# Design review: a nanobody against very short patch repair endonuclease

The starting design is a 119-residue nanobody that sits against a strand of the bacterial very short patch repair endonuclease and the helices and loops around it. All structures and binding effects described here are computed predictions, with no laboratory measurement behind them.

Target sequence: MTDSVSRAQRSRNMAAVRSSNTKPEKVVRSILHRLGLRFRLHQKTLPGTPDIVLRRHATVVLVHGCFWHGHDCPRGKLPETRREFWIPKLQRNRERDLDNERRLLEQGWRVLIVWECELRKPDQLRGRLAEAFSVPE

Starting design: EVQLVESGGGVVQPGGSLRLSCAASGFSIRIANLYWYRQAAGIERELIASIDVFGSTRYVDSVKGRFTISRDNSENTMYLQMNSLRAEDTGLYYCAATVRRDGINRIYWGQGTLVTVSS

The two are predicted to dock like this:
């Protein structure tokens, strides 16, 4: 019998992975829009199809789920069951993330990461984004 | 003049630790994404760790869990804490920074610091 607890956690994690235009992405886009920034979404011509592309600033903003992308926070912890399934899958995803970052850097892009857990303090996120783009809050 | 100066390299036994530093001058690292690259003899240098202006970090799998990249904006310095060192970690370690200047992202490199892991 496969792990039913791991199935529930796996299902939540897969839903986050398969979705584009997710609620976290919408929050980040709303903040960028309110800061007066223009951007394009999900550019397939760029390494990794970045979530948000600000061409005027030569910057991509990636909105990462903490579990799938391995954030060092409580939401990034591995499930207790089926670790032999999860460890290699998450390792491949992290390798892909860094390779995409390297390729974006080589093409002249700045890469900024917004973690899903950081959305719980949106005023702090707004301040960091405003500073990163040299715009008023 | 923009400069990045690495330090802290040296000779260490397998299983040992080193801490590399990258001191920046001519710009504030507060506005920069920062990187560590490693170059083994006869191989192109590889990106092994990154930290962005928000403090988000990423690592290549061969160093994840053993190496920690960090930044101290008040000291204008980036670090790489290297633990559980292995012979294959031997190489020249470069820091790099991207800074947006004159509407473009510019990348600046340090000169490298040598790490040798041998018994």
């Amino acid at each position: 019998m496969t792990d039913s607890v791991s199935r529930a956690q796996r299902s939540r994690n897969m839903a986050a992975v398969r979705s584009s235009n997710t609620k976290p992405e919408k929050v980040v886009r709303s903040i960028l829009h309110r800061l007066g920034l223009r951007f394009r979404l999900h550019q397939k011509t760029l390494p990794g199809t970045p979530d948000i592309v600000l061409r005027r600033h030569a910057t991509v903003v990636l909105v990462h789920g903490c579990f799938w992308h391995g954030h060092d926070c409580p939401r990034g912890k591995l499930p207790e069951t089926r670790r032999e399934f999860w460890i290699p899958k998450l390792q491949r995803n992290r390798e892909r993330d860094l390779d995409n970052e390297r390729r974006l850097l080589e093409q002249g892009w700045r890469v900024l990461i917004v973690w899903e857990c950081e959305l719980r303090k949106p005023d702090q996120l707004r301040g960091r984004l405003a500073e990163a783009f040299s715009v008023p809050e | 003049e923009v400069q990045l100066v690495e330090s802290g390299g040296g000779v260490v036994q397998p299983g040992g630790s080193l801490r590399l530093s990258c001191a920046a001058s001519g710009f504030s690292i507060r506005i920069a994404n920062l990187y560590w690259y490693r170059q083994a003899a006869g191989i192109e240098r590889e990106l092994i760790a990154s930290i962005d202006v928000f403090g988000s970090t990423r690592y290549v799998d061969s160093v994840k869990g053993r190496f920690t990249i960090s930044r101290d904006n008040s000291e204008n310095t980036m670090y790489l804490q290297m633990n559980s060192l292995r012979a294959e970690d031997t190489g020249l370690y470069y820091c790099a920074a991207t800074v947006r200047r004159d509407g473009i992202n510019r990348i600046y490199w340090g000169q490298g610091t040598l790490v040798t892991v041998s018994s």

Numbering is sequential along each chain and follows no antibody scheme. Binder N33 and D52 hydrogen-bond to the strand's backbone at target V111 and I113, with binder F54 and S56 close by. Binder S50 and R58 engage target E101, while binder Y35, T98 and I107 gather around target L105. The framework leans on the helical stretch from target Q91 to R102, and CDR3 reaches the loops around target H57 and G108.

## CDR2 along the strand

The first step substitutes F to G at position 54. The phenylalanine lies against target L112, R128, L129 and A132. The binder carrying this substitution is predicted to underperform the starting design in binding the target. Glycine only grazes target R128, so the likely cost is leaving a largely hydrophobic patch uncovered. The start remains the working design, on which each step builds.

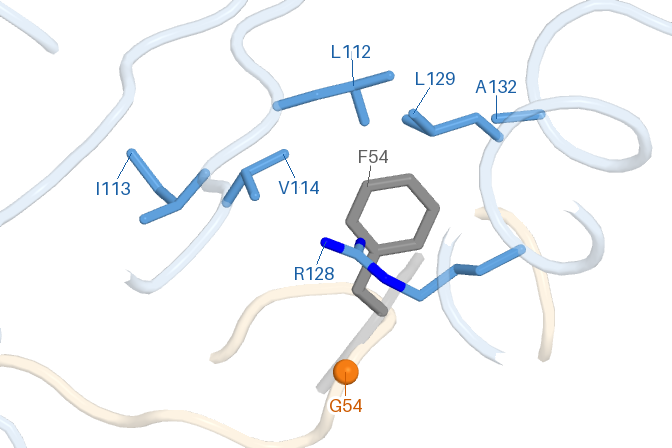
F to G at binder position 54 beside target L112, R128, L129 and A132, with the old side chain in gray, the new one in orange and target residues in blue. Each close-up shows one of several predicted models, with close polar atoms joined by dashes; the description keeps to bonds found in a majority of the models.

The next step is S to G at position 56, where serine rests on target W115 and hydrogen-bonds to it. If tested, this variant is expected to come out behind the working design. Glycine makes no such bond and hardly reaches the tryptophan, which suggests that the small hydroxyl matters. Serine stays.

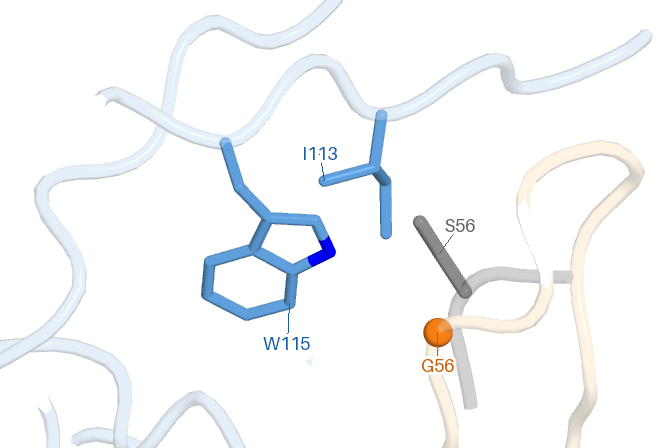
S to G at binder position 56, with target I113 and W115.

## CDR3 at the H57 loop

This step pairs R to Y at position 100 with G to F at position 103. The arginine lies against target H57 and hydrogen-bonds to the backbone of target R56 and H57, while the glycine has no steady contact. Predicted binding by the variant surpasses that of the working design, and both substitutions are carried forward.

Binder Y100 hydrogen-bonds to target H57 and sits against it and R110, and binder F103 covers target R56 and H57. Binder N105 loses a bond to the backbone of target A58. Added packing may help, as may removing a positive charge near target arginines, but neither substitution can be credited alone.

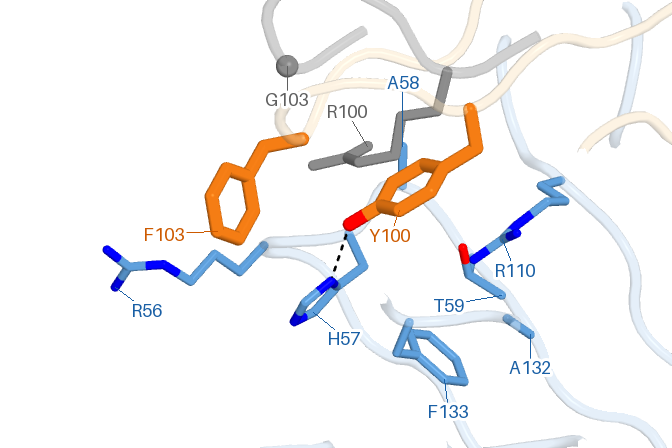
R to Y at binder position 100 and G to F at position 103, with target R56, H57 and R110.

## The L112 patch and W115

Next comes F to L at position 54, replacing the ring that touches target L112, R128, L129 and A132. The substitution is expected to improve binding, and it joins the working design. Leucine keeps these contacts except A132. Elsewhere, binder D52 now meets target L112, binder S56 hydrogen-bonds to the backbone of target I113, and binder V60 reaches target L98. A smaller hydrophobic side chain plausibly covers the patch while letting CDR2 settle closer to the strand.

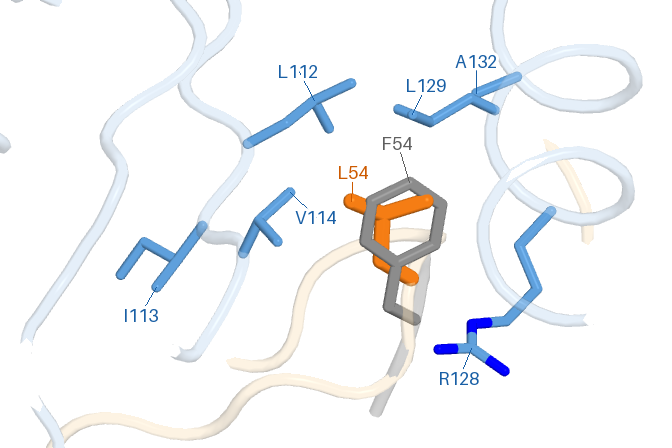
F to L at binder position 54, with target L112, R128, L129 and A132.

The following step is S to D at position 56. Here serine touches target I113 and W115, hydrogen-bonding to the backbone of the former and to the tryptophan. The modelled interface after this substitution is much less stable, and serine is kept. Aspartate still touches W115 but loses the hydrogen bonds and sits near target E118, while binder L54 slips off target L112. Charge repulsion probably adds to the cost of losing the hydroxyl.

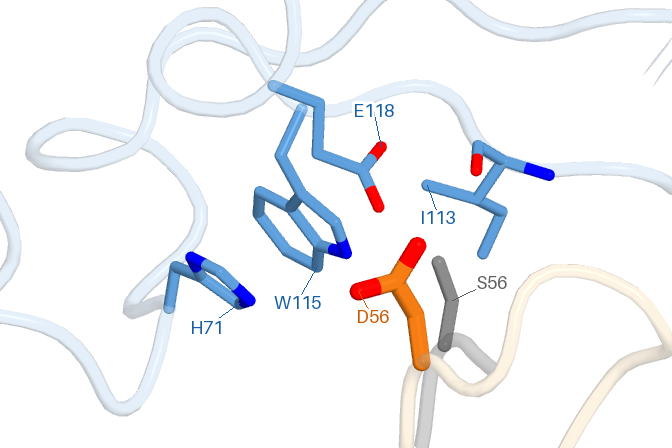
S to D at binder position 56, with target I113, W115 and E118.

Another step combines L to Y at position 54 with Y to N at position 100. The leucine covers target L112, R128 and L129, and the outgoing tyrosine engages target H57 and R110. This binder is predicted to underperform the working design by a wide margin and is set aside. It docks differently, with binder Y54 on target R94 and binder N100 on target L98. Disturbing both sites may undermine the original fit, though each substitution's share is unknown.

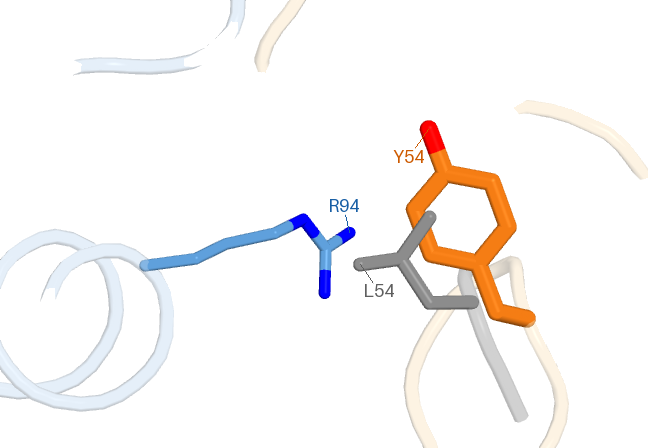
L to Y at binder position 54 near target R94, with the old binder laid onto the new pose.

S to Y at position 56 is then paired with Y to V at position 59. The serine bonds to target I113 and W115, whereas binder Y59 only brushes target L98. In a test, this pair is expected to finish far behind the working design, so neither is kept. Binder Y56 lies on target I113 and W115 without hydrogen bonds, and V59 remains marginal. The bond from binder S50 to target E101 also disappears, along with packing by binder L47 and D52. Crowding at position 56 is a plausible cause, but it is not isolated.

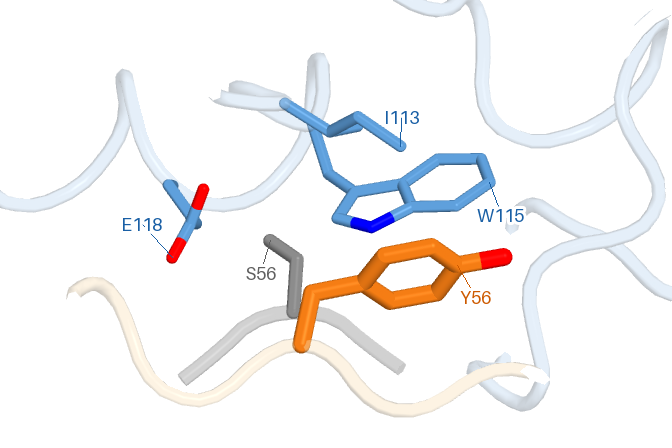
S to Y at binder position 56, with target I113, W115 and E118.

The next pair is L to Q at position 54 and S to F at position 56, replacing the leucine on the target's L112 patch and the serine bonded to target I113 and W115. Computed binding trails that of the working design, which stays unchanged. Binder Q54 hydrogen-bonds to target R128 but leaves the target leucines, and binder F56 rests on target H71 and W115. Binder D52 loses its hold on the strand, and binder Y35 replaces S50 in bonding to target E101. The new contacts apparently fail to repay the lost hydrophobic cover and strand bonds.

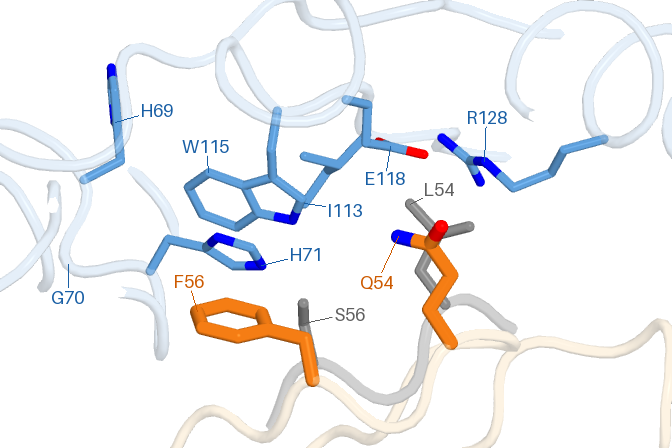
L to Q at binder position 54 and S to F at position 56 near target H71, W115 and R128, with the old binder laid onto the new pose.

## CDR3 beside R110

This step makes Y to L at position 100, where tyrosine hydrogen-bonds to target H57 and touches it and R110. The substitution is expected to leave binding about as it is, and is not adopted. Leucine gives up H57 and lies against target R110 and F133. The tyrosine's hydrogen bond therefore seems replaceable by nonpolar packing.

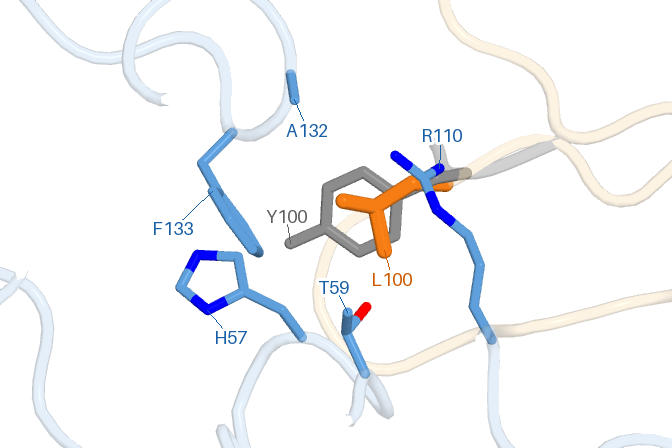
Y to L at binder position 100, with target H57, R110 and F133.

Y to I at position 100 is next, together with F to G at position 103. The tyrosine engages target H57 and R110, and the phenylalanine covers target R56 and H57. The modelled interface is plausibly more stable afterward, and both substitutions enter the working design, restoring the original glycine.

Binder I100 rests on target R110, while binder G103 barely reaches the target loop. Binder N105 trades its backbone partners, target A58 and G108, for W109. Binder N33 gains contact with target R110, and binder R58 bonds to the backbone of target V111. A slimmer CDR3 may allow closer seating on the strand, an effect that belongs to the pair.

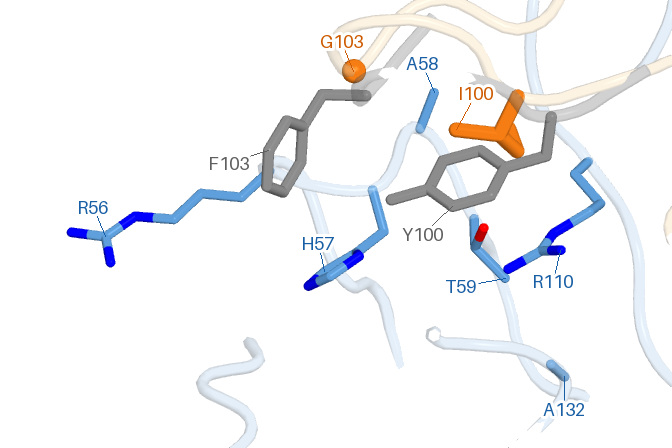
Y to I at binder position 100 and F to G at position 103, with target R56, H57, A58 and R110.

## CDR1 and the rim

In CDR1, R to V at position 30 accompanies N to M at position 33. The arginine forms a salt bridge with target E131, and the asparagine touches target R110 and bonds to the backbone of target V111. The resulting binder is predicted to underperform the working design greatly and is dropped. It cannot be placed reliably on the target, so there are no new contacts to interpret. Neither nonpolar side chain could make the old polar interactions, which may explain the loss.

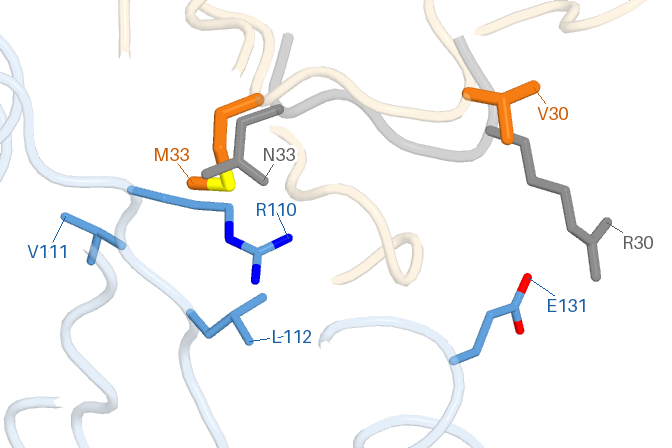
R to V at binder position 30 and N to M at position 33, with target R110, V111 and E131.

The following step is Y to T at position 59, where tyrosine only skims target L98. If tested, it is expected to come out about level with the working design, which keeps tyrosine. Threonine skims the same residue, consistent with a position that contributes little.

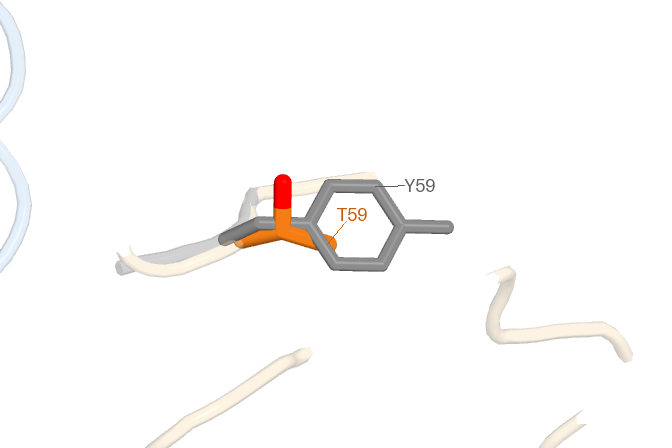
Y to T at binder position 59, with no target residue close enough to be drawn.

R to Y at position 106 changes a CDR3 residue with no steady target contact. Predicted binding resembles that of the working design, and arginine stays. Tyrosine finds no lasting partner either, and the loss of packing between binder N105 and target W109 appears to cost little.

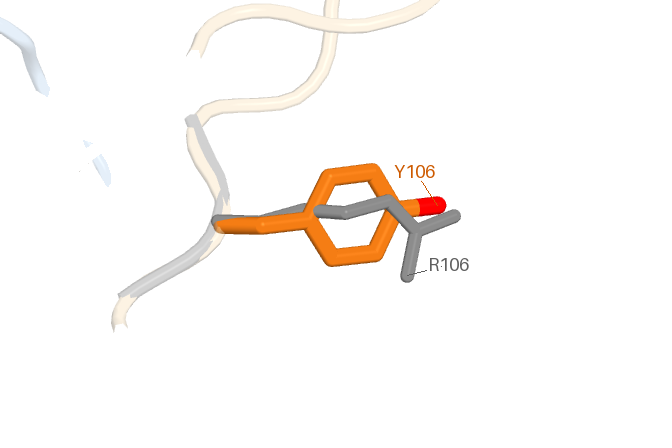
R to Y at binder position 106, with no target residue near enough to show.

## The backbone from W109 to I113

This step joins N to G at position 33 with N to D at position 105. Both asparagines touch target R110, with binder N33 bonding to the backbone of target V111 and binder N105 to that of target W109. The pair is expected to weaken binding sharply and is not kept. Binder G33 hardly meets R110, and binder D105 shifts to target A58 and G108. Binder R58 also loses its bond to target V111. Lost backbone bonds probably outweigh new contacts from binder I31 and I100, though the substitutions cannot be judged separately.

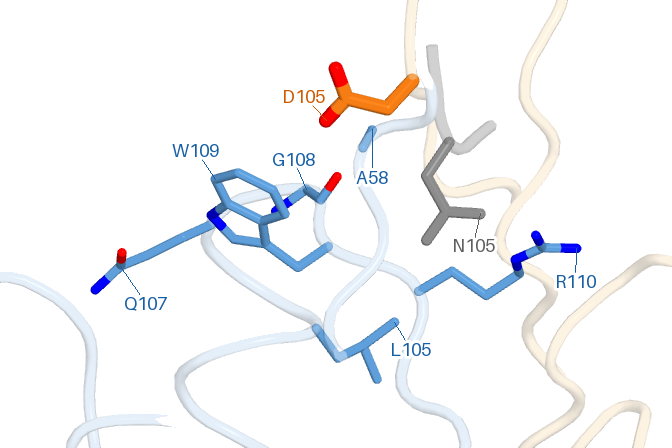
N to D at binder position 105, with target A58, G108, W109 and R110.

N to Y at position 33 then comes with R to W at position 58. Both outgoing residues bond to the backbone of target V111, and the arginine also forms a salt bridge with target E101 and touches I113. The predicted interface is far less stable, so the working design stands. No dependable binding arrangement emerges. Large rings may fit poorly where polar groups meet the strand, but there are no contacts to confirm this.

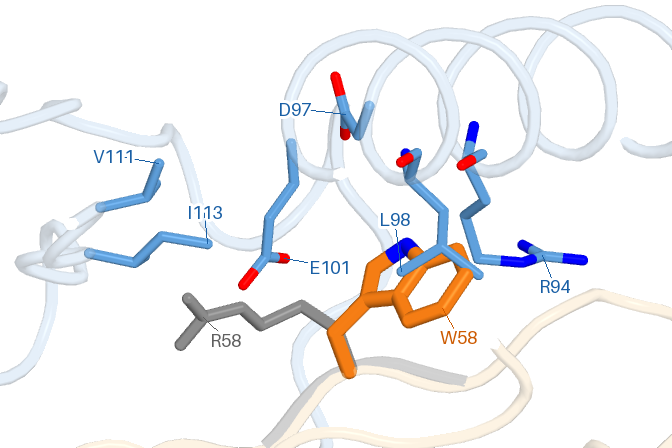
R to W at binder position 58 near target E101, V111 and I113, with the variant laid onto the earlier design's pose.

Another pair is G to N at position 103 and N to L at position 105. The glycine grazes target R56 and A58, and the asparagine holds target W109 and R110. This binder is predicted to fall far short of the working design and is set aside. It adopts a different pose, with binder N103 bonding to target I113 and E118, and the new leucine against target E101, L105 and V111. CDR3 thus occupies ground formerly held by CDR2, apparently a poor exchange.

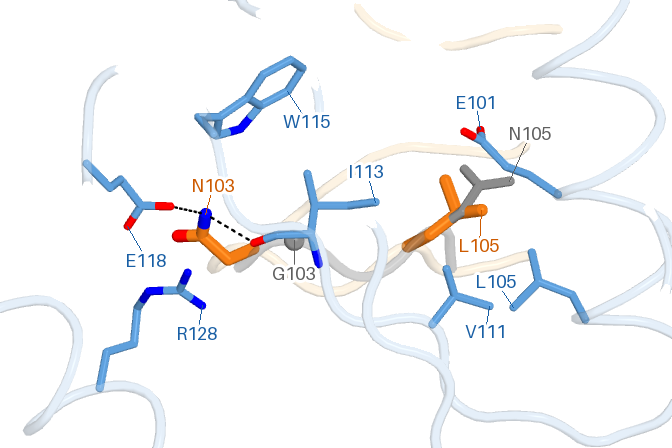
G to N at binder position 103 and N to L at position 105 near target E101, V111, I113 and E118, with the old binder laid onto the new pose.

## The whole interface

The best design overall differs from the start by F to L at position 54 and R to I at position 100. It is predicted to bind far better than the start, and its interface is modelled with confidence.

Final design: EVQLVESGGGVVQPGGSLRLSCAASGFSIRIANLYWYRQAAGIERELIASIDVLGSTRYVDSVKGRFTISRDNSENTMYLQMNSLRAEDTGLYYCAATVIRDGINRIYWGQGTLVTVSS

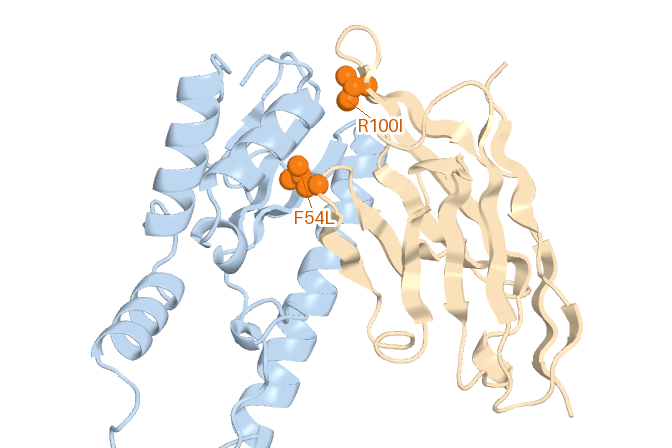
The whole final complex, with the target in pale blue, the binder in pale orange and side chains that differ from the start as orange spheres.

The predictions favor a binder that hydrogen-bonds to the target backbone from W109 to I113, here through binder N33, D52, S56, R58 and N105. The case for a small, neutral hydroxyl at position 56 rests on single substitutions. Support for N33, R58 and N105 comes from paired ones, and D52 is untested. Binder R30 and R58 also supply positive partners for target E131 and E101.

Beside this polar core, the predictions favor medium-sized aliphatic side chains: leucine at binder position 54 for the target's L112 patch, and isoleucine at position 100 against target R110, accompanied by glycine at 103. Binder positions 59 and 106 tolerate the single substitutions tried. The predictions argue against stripping the side chain from position 54 or 56, placing a negative charge near target E118, or exchanging the strand's polar partners for bulky or nonpolar residues.